Designing a Minibinder against an Exopolyphosphatase / Pyrophosphatase

The target was a bacterial exopolyphosphatase / guanosine-5'-triphosphate,3'-diphosphate pyrophosphatase from the FCB group, an enzyme family that breaks down polyphosphate and the alarmone pppGpp. The structures and binding outcomes in these notes were all computed; none was measured in a laboratory.

The target sequence was: MTEKTLNLAAIDIGSNAARLLIKSLSEEKDGIHFSKLLFLRIPLRLGMDVFSSGKISDEKKSHFVHTMQAFAHLMKAYNVQCYKACATSAMREAKNNREVLELARQKSKLKLELISGEEESRIIYENHLNLLQLKGHFLFVDVGGGSTEIALMMDGIKIANASYNVGAIRLLKENADGEELKKMEKELREITQECSNLTIIGSGGNIGKIYRIVSKSRKDDDVIPIETLEKFYQKIRKMEIEERMRLYDLKSDRADVIEPAAKIFLRIAKCSGAKQILVPNLGLTDGLISELGRQYFRKGGDLF

The binder was a 70-residue minibinder, and its starting sequence was: MMELLSIREERDGDYVYVYMRLRDKRTGKTARVRVKFDREEFDEMPRSQLRQIAEFFMVDAQIFLEALRR

This is the structural model for those sequences.
């Protein structure tokens, strides 16, 4: 059983960006080989429409369809055997989601699936199974454009998990439900009151970028102290968008949401008592590929 | 239930290869895993992220080891 290769793809249709990840797995005589063949991020920004008007605009609908067609062609070019394509909070909430998804399915021939916040949360925290078995108290937090997913782990045991409609684009559009934010904070205070030395495990593109910005001068440091995050937040909120882009090498679609994303992490840290954030830099697409691999082999799939 | 026995990196041109040796705690069997990274992407990673990525691939390796036993 040598020199077999399996190419798997995951598509994540998020509130700010659509992502395509293609990974290769092969069995070679010297072991199992993994590599990333392709990662693309397309800033469709569906949440900018949906969390204000409730609908995906005709312009973004067109861009979304073109993007799905492009992803389909790339997956063919890379000989992808299996894939999973998931849409999350913006598509879930869009009043015209059926129309948009049906058109994209027809044009791209992709099986595009809506997933619930509960399923999204499960995929995200199961992506870190070995981290979940560590001794200690950990709060997994994934801050997206439209929702925040959490899981509390105490000494390797899952205590709670939830998804809240609190997100960086929602806060940017000032369309965040203040009651949802209060609900999240209340529930987090309650489930974490018995925690000691709680560490947040932060996930999402914004916290990953913040980590890279604030840790350049601190090699071998794998955490963001909450005090450091607070200083960064206070600094960036005084900056115009163009200044953020130049100083921190941010694209425009990140430069605006990085501030509310930082705010959400700071609110979570305050109500949970966490003093630091560990940033593993593994995303939803990595978890989808792992799950796809599990399903592929359980169903009797074979490498070429 | 994979155990990391060793991890090392090797730079080769535009790539970095991370080699791991793993043991399945239930069976005692070992496996070798290689992960290929673009050199520039790898050089921007903090060392803690490398360890976390290695632990993630231990989960994937478990899946493949179970499939190969069939």

In the starting model, the binder held the target with two elements. Its third strand, residues 32 to 36, lay alongside the target's strand around Ile32 and Phe34 and shared backbone hydrogen bonds with it. Its second helix, from Ser48 onward, crossed a mostly greasy surface made of the target's Leu278, Pro280, Leu282, Phe34 and Phe297, with polar residues such as Asn127, Ser290 and Arg294 among them. Between the two, the binder's Glu41 formed a salt bridge with the target's Lys36, and its Pro46 rested on the target's Tyr211. Each variant below was built on the running best, which changed only when a variant was predicted to bind better.

The first variant was R32A/E41Y, with one mutation on strand 3 and one on helix 1. Following R32A/E41Y, the target was predicted to be bound worse than by the running best, so the starting design was kept. The binder's Arg32 had made hydrogen bonds to the backbone of the target's Lys29 and Asp30, and Glu41 had paired with the target's Lys36. The variant's modelled placement was too uncertain for new contacts to be read. Alanine and tyrosine carry no charge to replace what was removed, which probably contributed, though the two mutations cannot be separated.

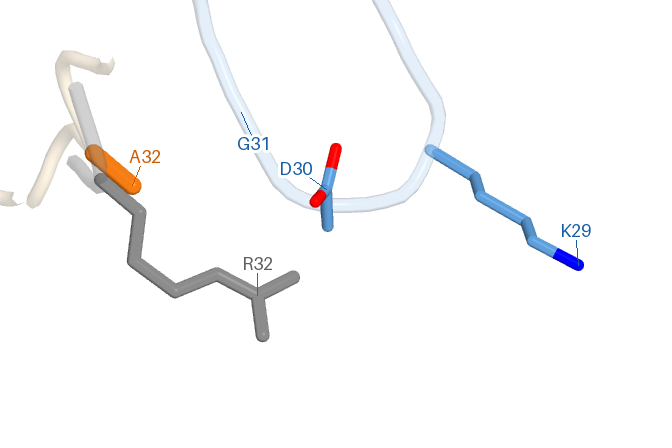
Close-up of R32A, with the variant laid onto the earlier design's pose: old side chain gray, new one orange, and the target's Lys29, Asp30 and Gly31 blue. The close-ups each come from a single predicted structure, whose polar contacts are dashed; the discussion ignores those that don't recur across predictions.

Next came Q52F/F56Q/F57Y, three mutations on helix 2. Together these substitutions were predicted to enhance affinity for the target, and the variant became the running best. The binder's Gln52 had touched the target's Leu278 and Pro280; Phe52 also reached Leu132 and Val279. Gln56 gave up the old phenylalanine's contacts with Asn127 and Asp286, kept Leu282 and gained a hydrogen bond to Ser290. Tyr57 stayed on the target's Phe34 and added Lys23, while the binder's Ala61 now met Phe34 too. A large aromatic side chain at 52 plausibly suited this greasy patch, but the gain belonged to all three mutations jointly.

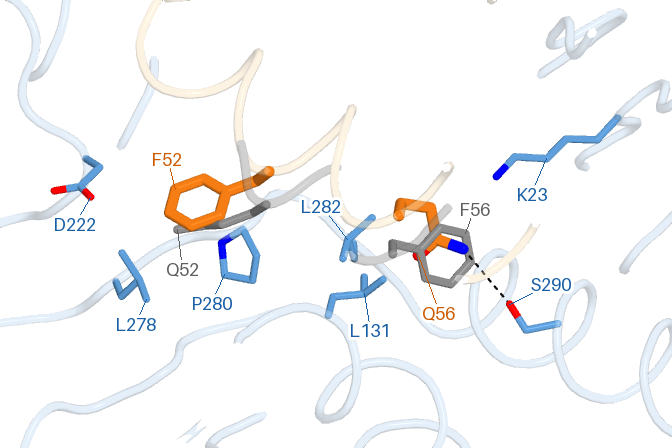
Close-up of Q52F and F56Q, with the target's Lys23, Leu131, Asp222, Leu278, Pro280, Leu282 and Ser290.

The following variant, S48K/Q49V/A67L, changed both ends of helix 2. It was flagged as probably looser than the running best and was set aside. The binder's Lys48 lay against the target's Asp222 much as Ser48 had, with no salt bridge modelled. Leu67 widened its contact from the target's Phe297 to Tyr296 and Leu303 as well. Val49, however, traded a hydrogen bond to the backbone of Val279 and contact with Asn281 for packing on Leu278 and Pro280. Valine's side chain cannot form hydrogen bonds, so that loss may have mattered, although three mutations were in play.

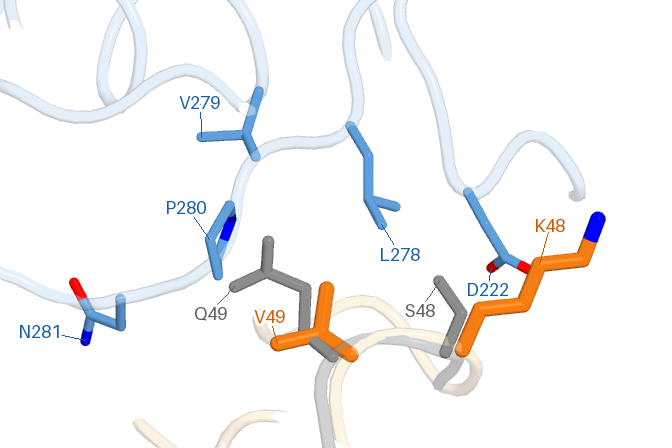
Close-up of S48K and Q49V, with the old binder laid onto the new pose and the target's Asp222, Leu278, Val279, Pro280 and Asn281.

V35P was a single mutation in the middle of strand 3. It left the binder's predicted hold on the target far looser than the running best's, and it was not carried forward. The binder's Val35 had packed on the target's Phe34, between neighbors that paired with the target's strand through their backbones. No reliable placement was modelled for the variant, so its contacts could not be compared. Proline lacks the backbone hydrogen that strands use for pairing, and it probably disturbed this one. Here the outcome could be assigned to one mutation.

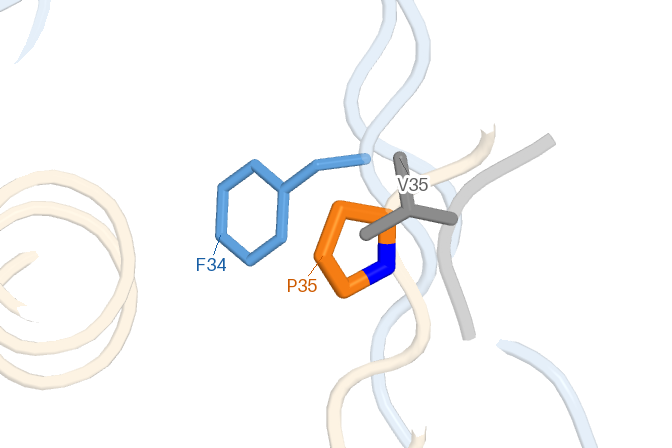
Close-up of V35P, with the target's Phe34.

R32T/F52I/F64L trimmed three side chains, one on strand 3 and two on helix 2. As a result of R32T/F52I/F64L, affinity toward the target was predicted to be lost, and the running best stood. Thr32 kept the backbone pairing with the target's Ile32 but lost Arg32's hydrogen bond to the backbone of Asp30. Ile52 held Leu278 and Pro280 but lost Leu132 and Val279. Leu64 lost Glu27 and Leu303 while picking up Phe34, and the binder's Tyr57 gained a hydrogen bond to Lys23. The likeliest reading is that smaller side chains covered less of the target, with the blame shared among the three.

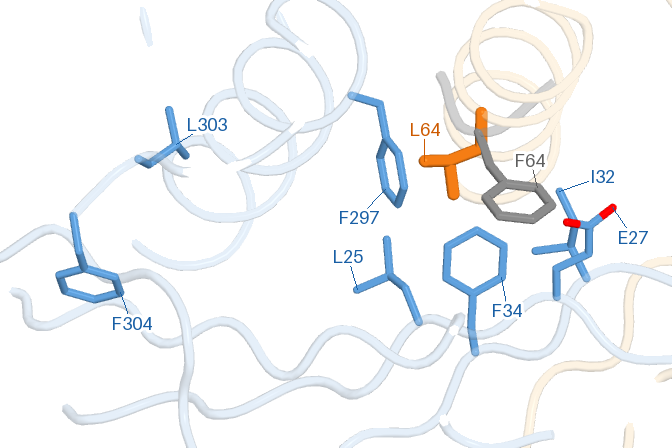
Close-up of F64L, with the target's Leu25, Glu27, Ile32, Phe34, Phe297, Leu303 and Phe304.

E55A was again a single mutation, on helix 2. Following E55A, the target was predicted to be bound better than by the running best, and the alanine was carried forward. The binder's Glu55 had made only slight contact with the target's Leu131 and Leu132, and Ala55 made no steady contact at all. Elsewhere, the binder's Arg51 gained a salt bridge with Asp222 and Gln56 a hydrogen bond to Asn127, while Arg70 lost one to the backbone of Phe297. A charged side chain gains little beside two leucines, so removing it was probably favorable.

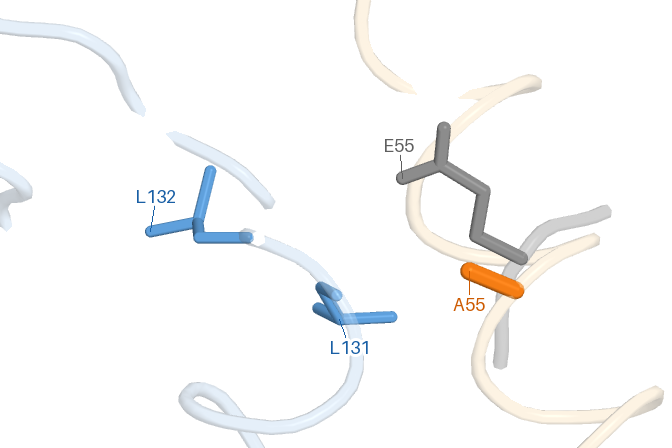
Close-up of E55A, with the target's Leu131 and Leu132.

R32Q/Q56L returned to strand 3 and helix 2. The pair of substitutions was predicted to be neutral with respect to affinity for the target, so the running best kept its Arg32 and Gln56. By this stage the modelled Arg32 contributed only backbone pairing with the target's Ile32, and Gln32 did the same. Leu56 lost the hydrogen bonds to Asn127 and Ser290, kept Leu282 and added His128 and Asp286; the binder's Arg70 regained its bond to the backbone of Phe297. Greasy contact may have offset the lost polar contact, but two mutations could also have cancelled each other.

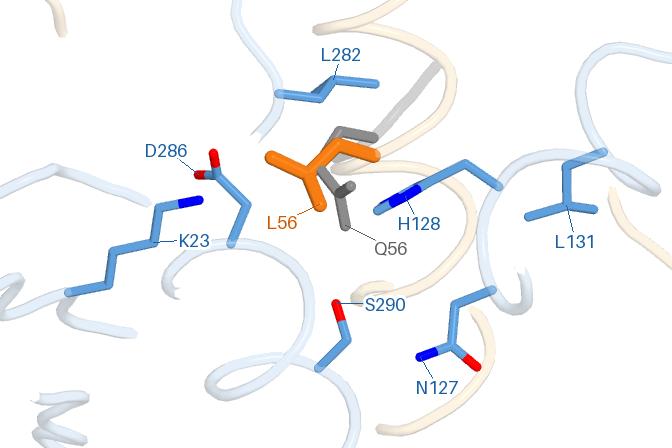
Close-up of Q56L, with the target's Lys23, Asn127, His128, Leu131, Leu282, Asp286 and Ser290.

P46S/F64Y changed the loop before helix 2 and a position near that helix's far end. It was flagged as probably tighter than the running best, and both mutations were carried forward. Ser46 touched the target's Tyr211, Arg218 and Asp222 only lightly, where Pro46 had rested on Tyr211. Tyr64 kept Leu25, Ile32 and Phe297, and added Leu303 and a hydrogen bond to Glu27. Nearby, the binder's Ser48 exchanged a hydrogen bond with Tyr211 for one from its backbone to Asp222, Arg51 lost its salt bridge with Asp222, and Ile53 reached Leu282. Tyrosine probably helped by adding a polar group to an aromatic ring, though P46S may share the credit.

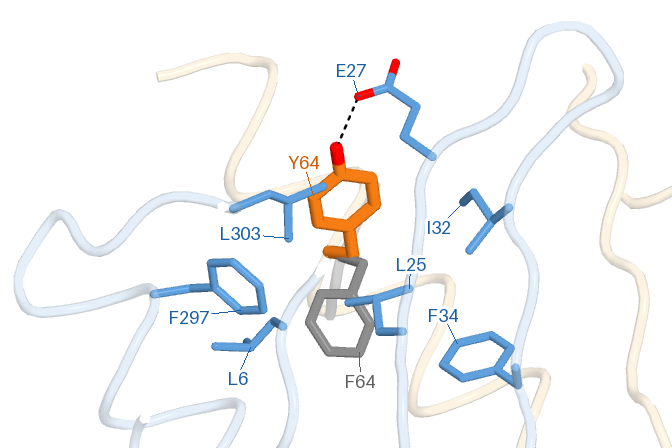
Close-up of F64Y, with the target's Leu6, Leu25, Glu27, Ile32, Phe34, Phe297 and Leu303.

K36I/I63T/A67S altered the end of strand 3 and the last turns of helix 2. It left the binder's predicted hold on the target looser than before, and none of the three was kept. Ile36 retained both the backbone pairing with the target's Phe34 and the packing on Ser35. Thr63 stayed on Arg294 and added Phe297, while Ser67 still met Phe297. The only listed loss was the binder's Ile53 against Leu282. These contacts do not clearly explain the decline.

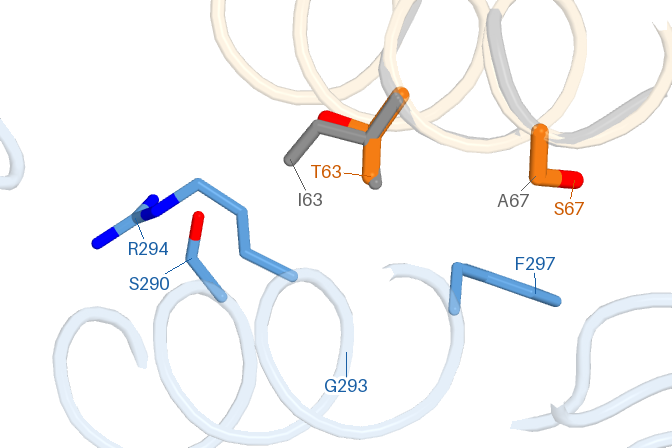
Close-up of I63T and A67S, with the target's Ser290, Gly293, Arg294 and Phe297.

F42D/A67G joined a helix 1 mutation to another at position 67. As a result of F42D/A67G, affinity toward the target was predicted to be lost by a large margin, and the running best was unchanged. Neither Phe42 nor Asp42 steadily touched the target. Gly67 only grazed Phe297, which Ala67 had packed against. The binder's Gln49 lost its hydrogen bond to the backbone of Val279 and its contact with Pro280, and Ile53 lost Leu282; Tyr57 gained a bond to Lys23. Perhaps Phe42 supports the binder's own fold, where a charge would fit poorly, but the contacts cannot confirm it.

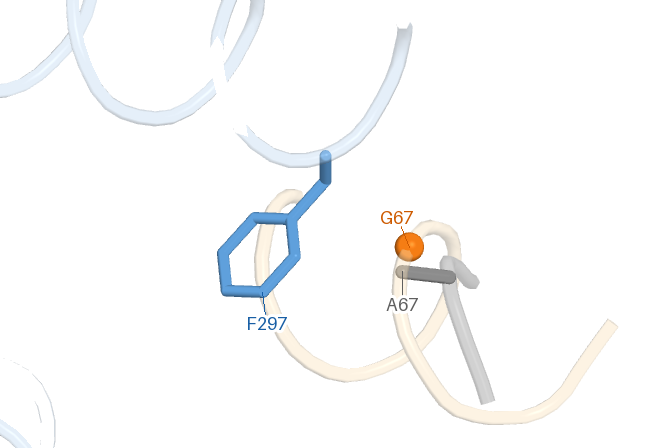
Close-up of A67G, with the target's Phe297.

D43A/A55Y/D60E combined one helix 1 mutation with two on helix 2. Following D43A/A55Y/D60E, the target was predicted to be bound worse than by the running best, and the variant was dropped. Ala43 lost a slight contact with the target's Arg218. Tyr55 gained packing on Asn130 and Leu131. Glu60 formed a salt bridge with Lys23 and stayed on Phe34, but lost Asp60's hydrogen bond to Ser290, and Ile53 again lost Leu282. The longer acid evidently changed partners, and that exchange may not have paid; the mutations were not separated.

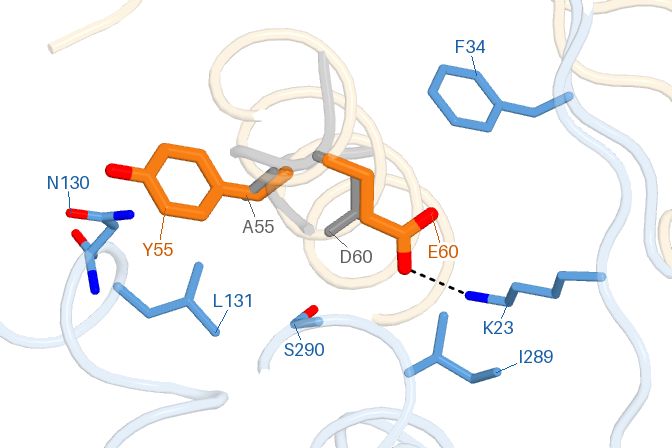
Close-up of A55Y and D60E, with the target's Lys23, Phe34, Asn130, Leu131, Ile289 and Ser290.

R32W/I53L tested a large aromatic on strand 3 and a reshaped side chain on helix 2. The two substitutions were predicted to reduce affinity for the target, and the running best held. Trp32 paired through its backbone with both Asp30 and Ile32 of the target, while Leu53 only brushed Leu282. The binder's Arg34 gained a salt bridge with Glu28, Ser48 a hydrogen bond to the backbone of Asp222, and Tyr64 contact with Phe34. Against that, Gln56 lost its bond to Asn127, Tyr64 its bond to Glu27, and Asp60 its packing on Phe34. The lost polar contacts along helix 2 may have outweighed the gains.

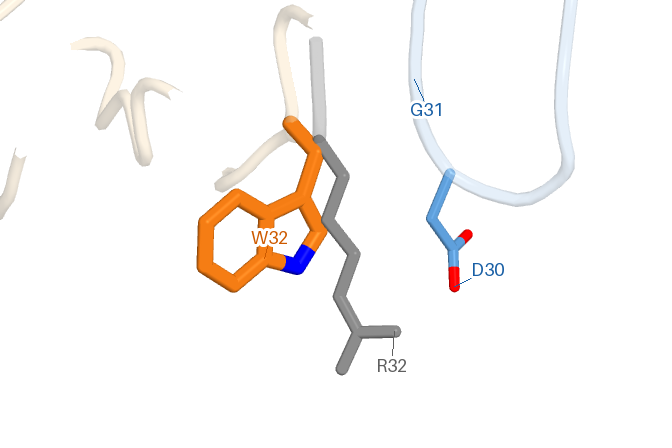
Close-up of R32W, with the target's Asp30 and Gly31.

F52Q, made alone, put the starting residue back at position 52. It was flagged as probably far looser than the running best, so Phe52 remained. Gln52 still packed on the target's Leu131 and Pro280, and the only listed loss was the backbone hydrogen bond from the binder's Ser48 to Asp222. The same neighbors were touched, but a polar amide is probably a poorer match for leucine and proline than an aromatic ring.

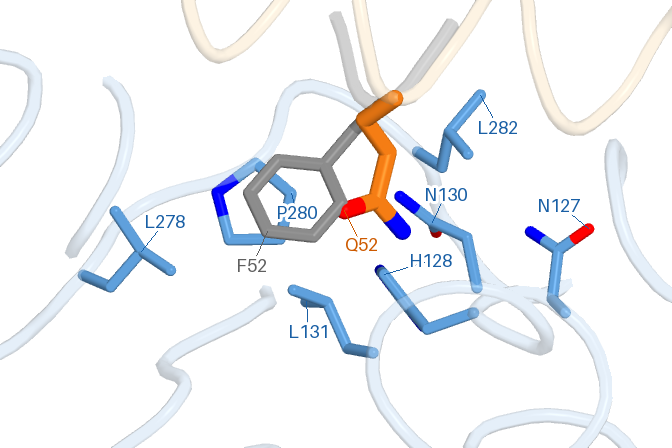
Close-up of F52Q, with the target's Asn127, His128, Asn130, Leu131, Leu278, Pro280 and Leu282.

R34N/F42Y paired a strand 3 mutation with another at position 42. It left the binder's predicted hold on the target far looser than the running best's, and neither mutation was kept. Asn34 preserved the backbone pairing with the target's Ile32 and Phe34 and the contacts with His33, and even added a hydrogen bond to the backbone of Asp30. Tyr42, like Phe42, had no steady target contact. Ser46 gained a bond to Tyr211, while Ser48 lost Asp222 and Gln56 lost Asn127. These modest changes do not account for so large a drop.

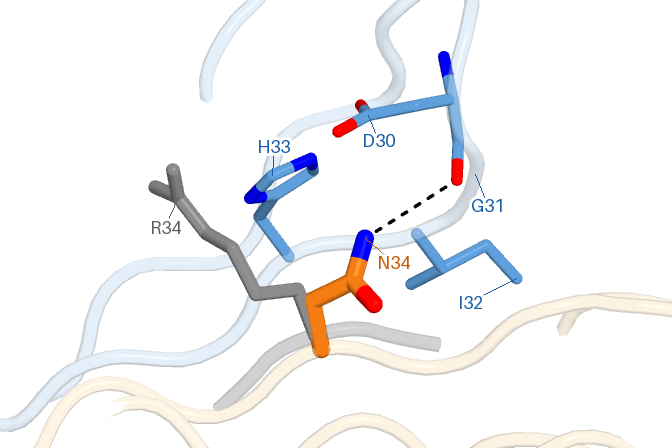
Close-up of R34N, with the target's Asp30, Gly31, Ile32 and His33.

R11Y/S48N/F52M spread its mutations over strand 1 and helix 2. As a result of R11Y/S48N/F52M, affinity toward the target was predicted to be lost, and the running best stayed. Position 11 had no steady target contact before or after. Asn48 kept a hydrogen bond to Asp222, now through its side chain. Met52 held Pro280 but exchanged Leu131 for Leu132, and the binder's Gln49 lost Pro280. Methionine is greasy but not aromatic, which may have made it a weaker substitute for phenylalanine, though the other mutations could have contributed.

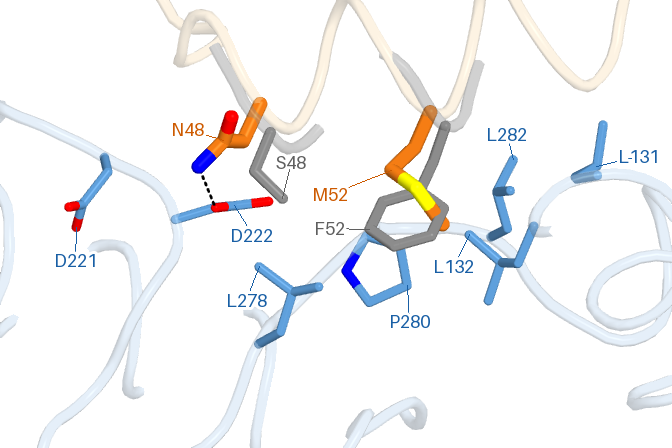
Close-up of S48N and F52M, with the target's Leu131, Leu132, Asp221, Asp222, Leu278, Pro280 and Leu282.

I53V/I63D changed two isoleucines on helix 2. Following I53V/I63D, the target was predicted to be bound better than by the running best, and both mutations were adopted. Val53 touched Pro280, Asn281 and Leu282 only lightly. Asp63 stayed against the target's Arg294, as Ile63 had, and added a salt bridge with it. Ser46 gained a hydrogen bond to Tyr211, while Ser48 lost its backbone bond to Asp222. Opposite charges at 63 and Arg294 offer the simplest explanation, but I53V was not tested apart.

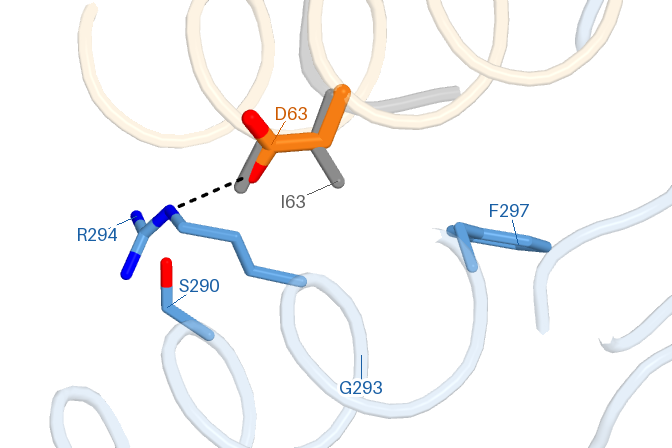
Close-up of I63D, with the target's Ser290, Gly293, Arg294 and Phe297.

That last variant was the overall best, predicted to bind far better than the starting design. It carried P46S, Q52F, I53V, E55A, F56Q, F57Y, I63D and Y64 in place of Phe64.

The final binder sequence was: MMELLSIREERDGDYVYVYMRLRDKRTGKTARVRVKFDREEFDEMSRSQLRFVAAQYMVDAQDYLEALRR

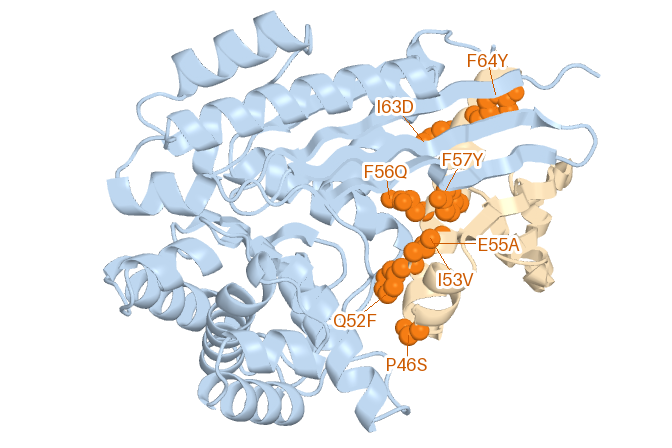
The whole final complex, with the target pale blue, the binder pale orange, and the side chains that differ from the start shown as orange spheres.

What, then, did this target want from a binder? The predictions favored an intact strand 3, paired with the target's strand around Ile32 and Phe34, and proline at 35 was strongly disfavored. No replacement tried for Arg32 improved the prediction, though glutamine appeared in a neutral variant. On helix 2, position 52 favored phenylalanine over the target's Leu131, Leu132, Leu278 and Pro280: glutamine alone was much worse, and isoleucine and methionine appeared only in weaker variants. Position 55, near the same leucines, favored small alanine over glutamate, and tyrosine there came with a weaker variant. Position 64 appeared to favor tyrosine, which can pack on Leu25 and Phe297 while bonding to Glu27, and position 63 an acid facing Arg294; both arrived with partner mutations, so some doubt remains. Gln49, Asp60 and Ala67 were best left alone on this evidence, since every variant that changed them was predicted to be weaker, always in company with other mutations. The same caution applies to Phe42, which touched no target residue yet was altered in two of the poorest variants. The broad lesson is to match greasy with greasy and charge with opposite charge, and to remember that added contacts alone did not guarantee a better prediction.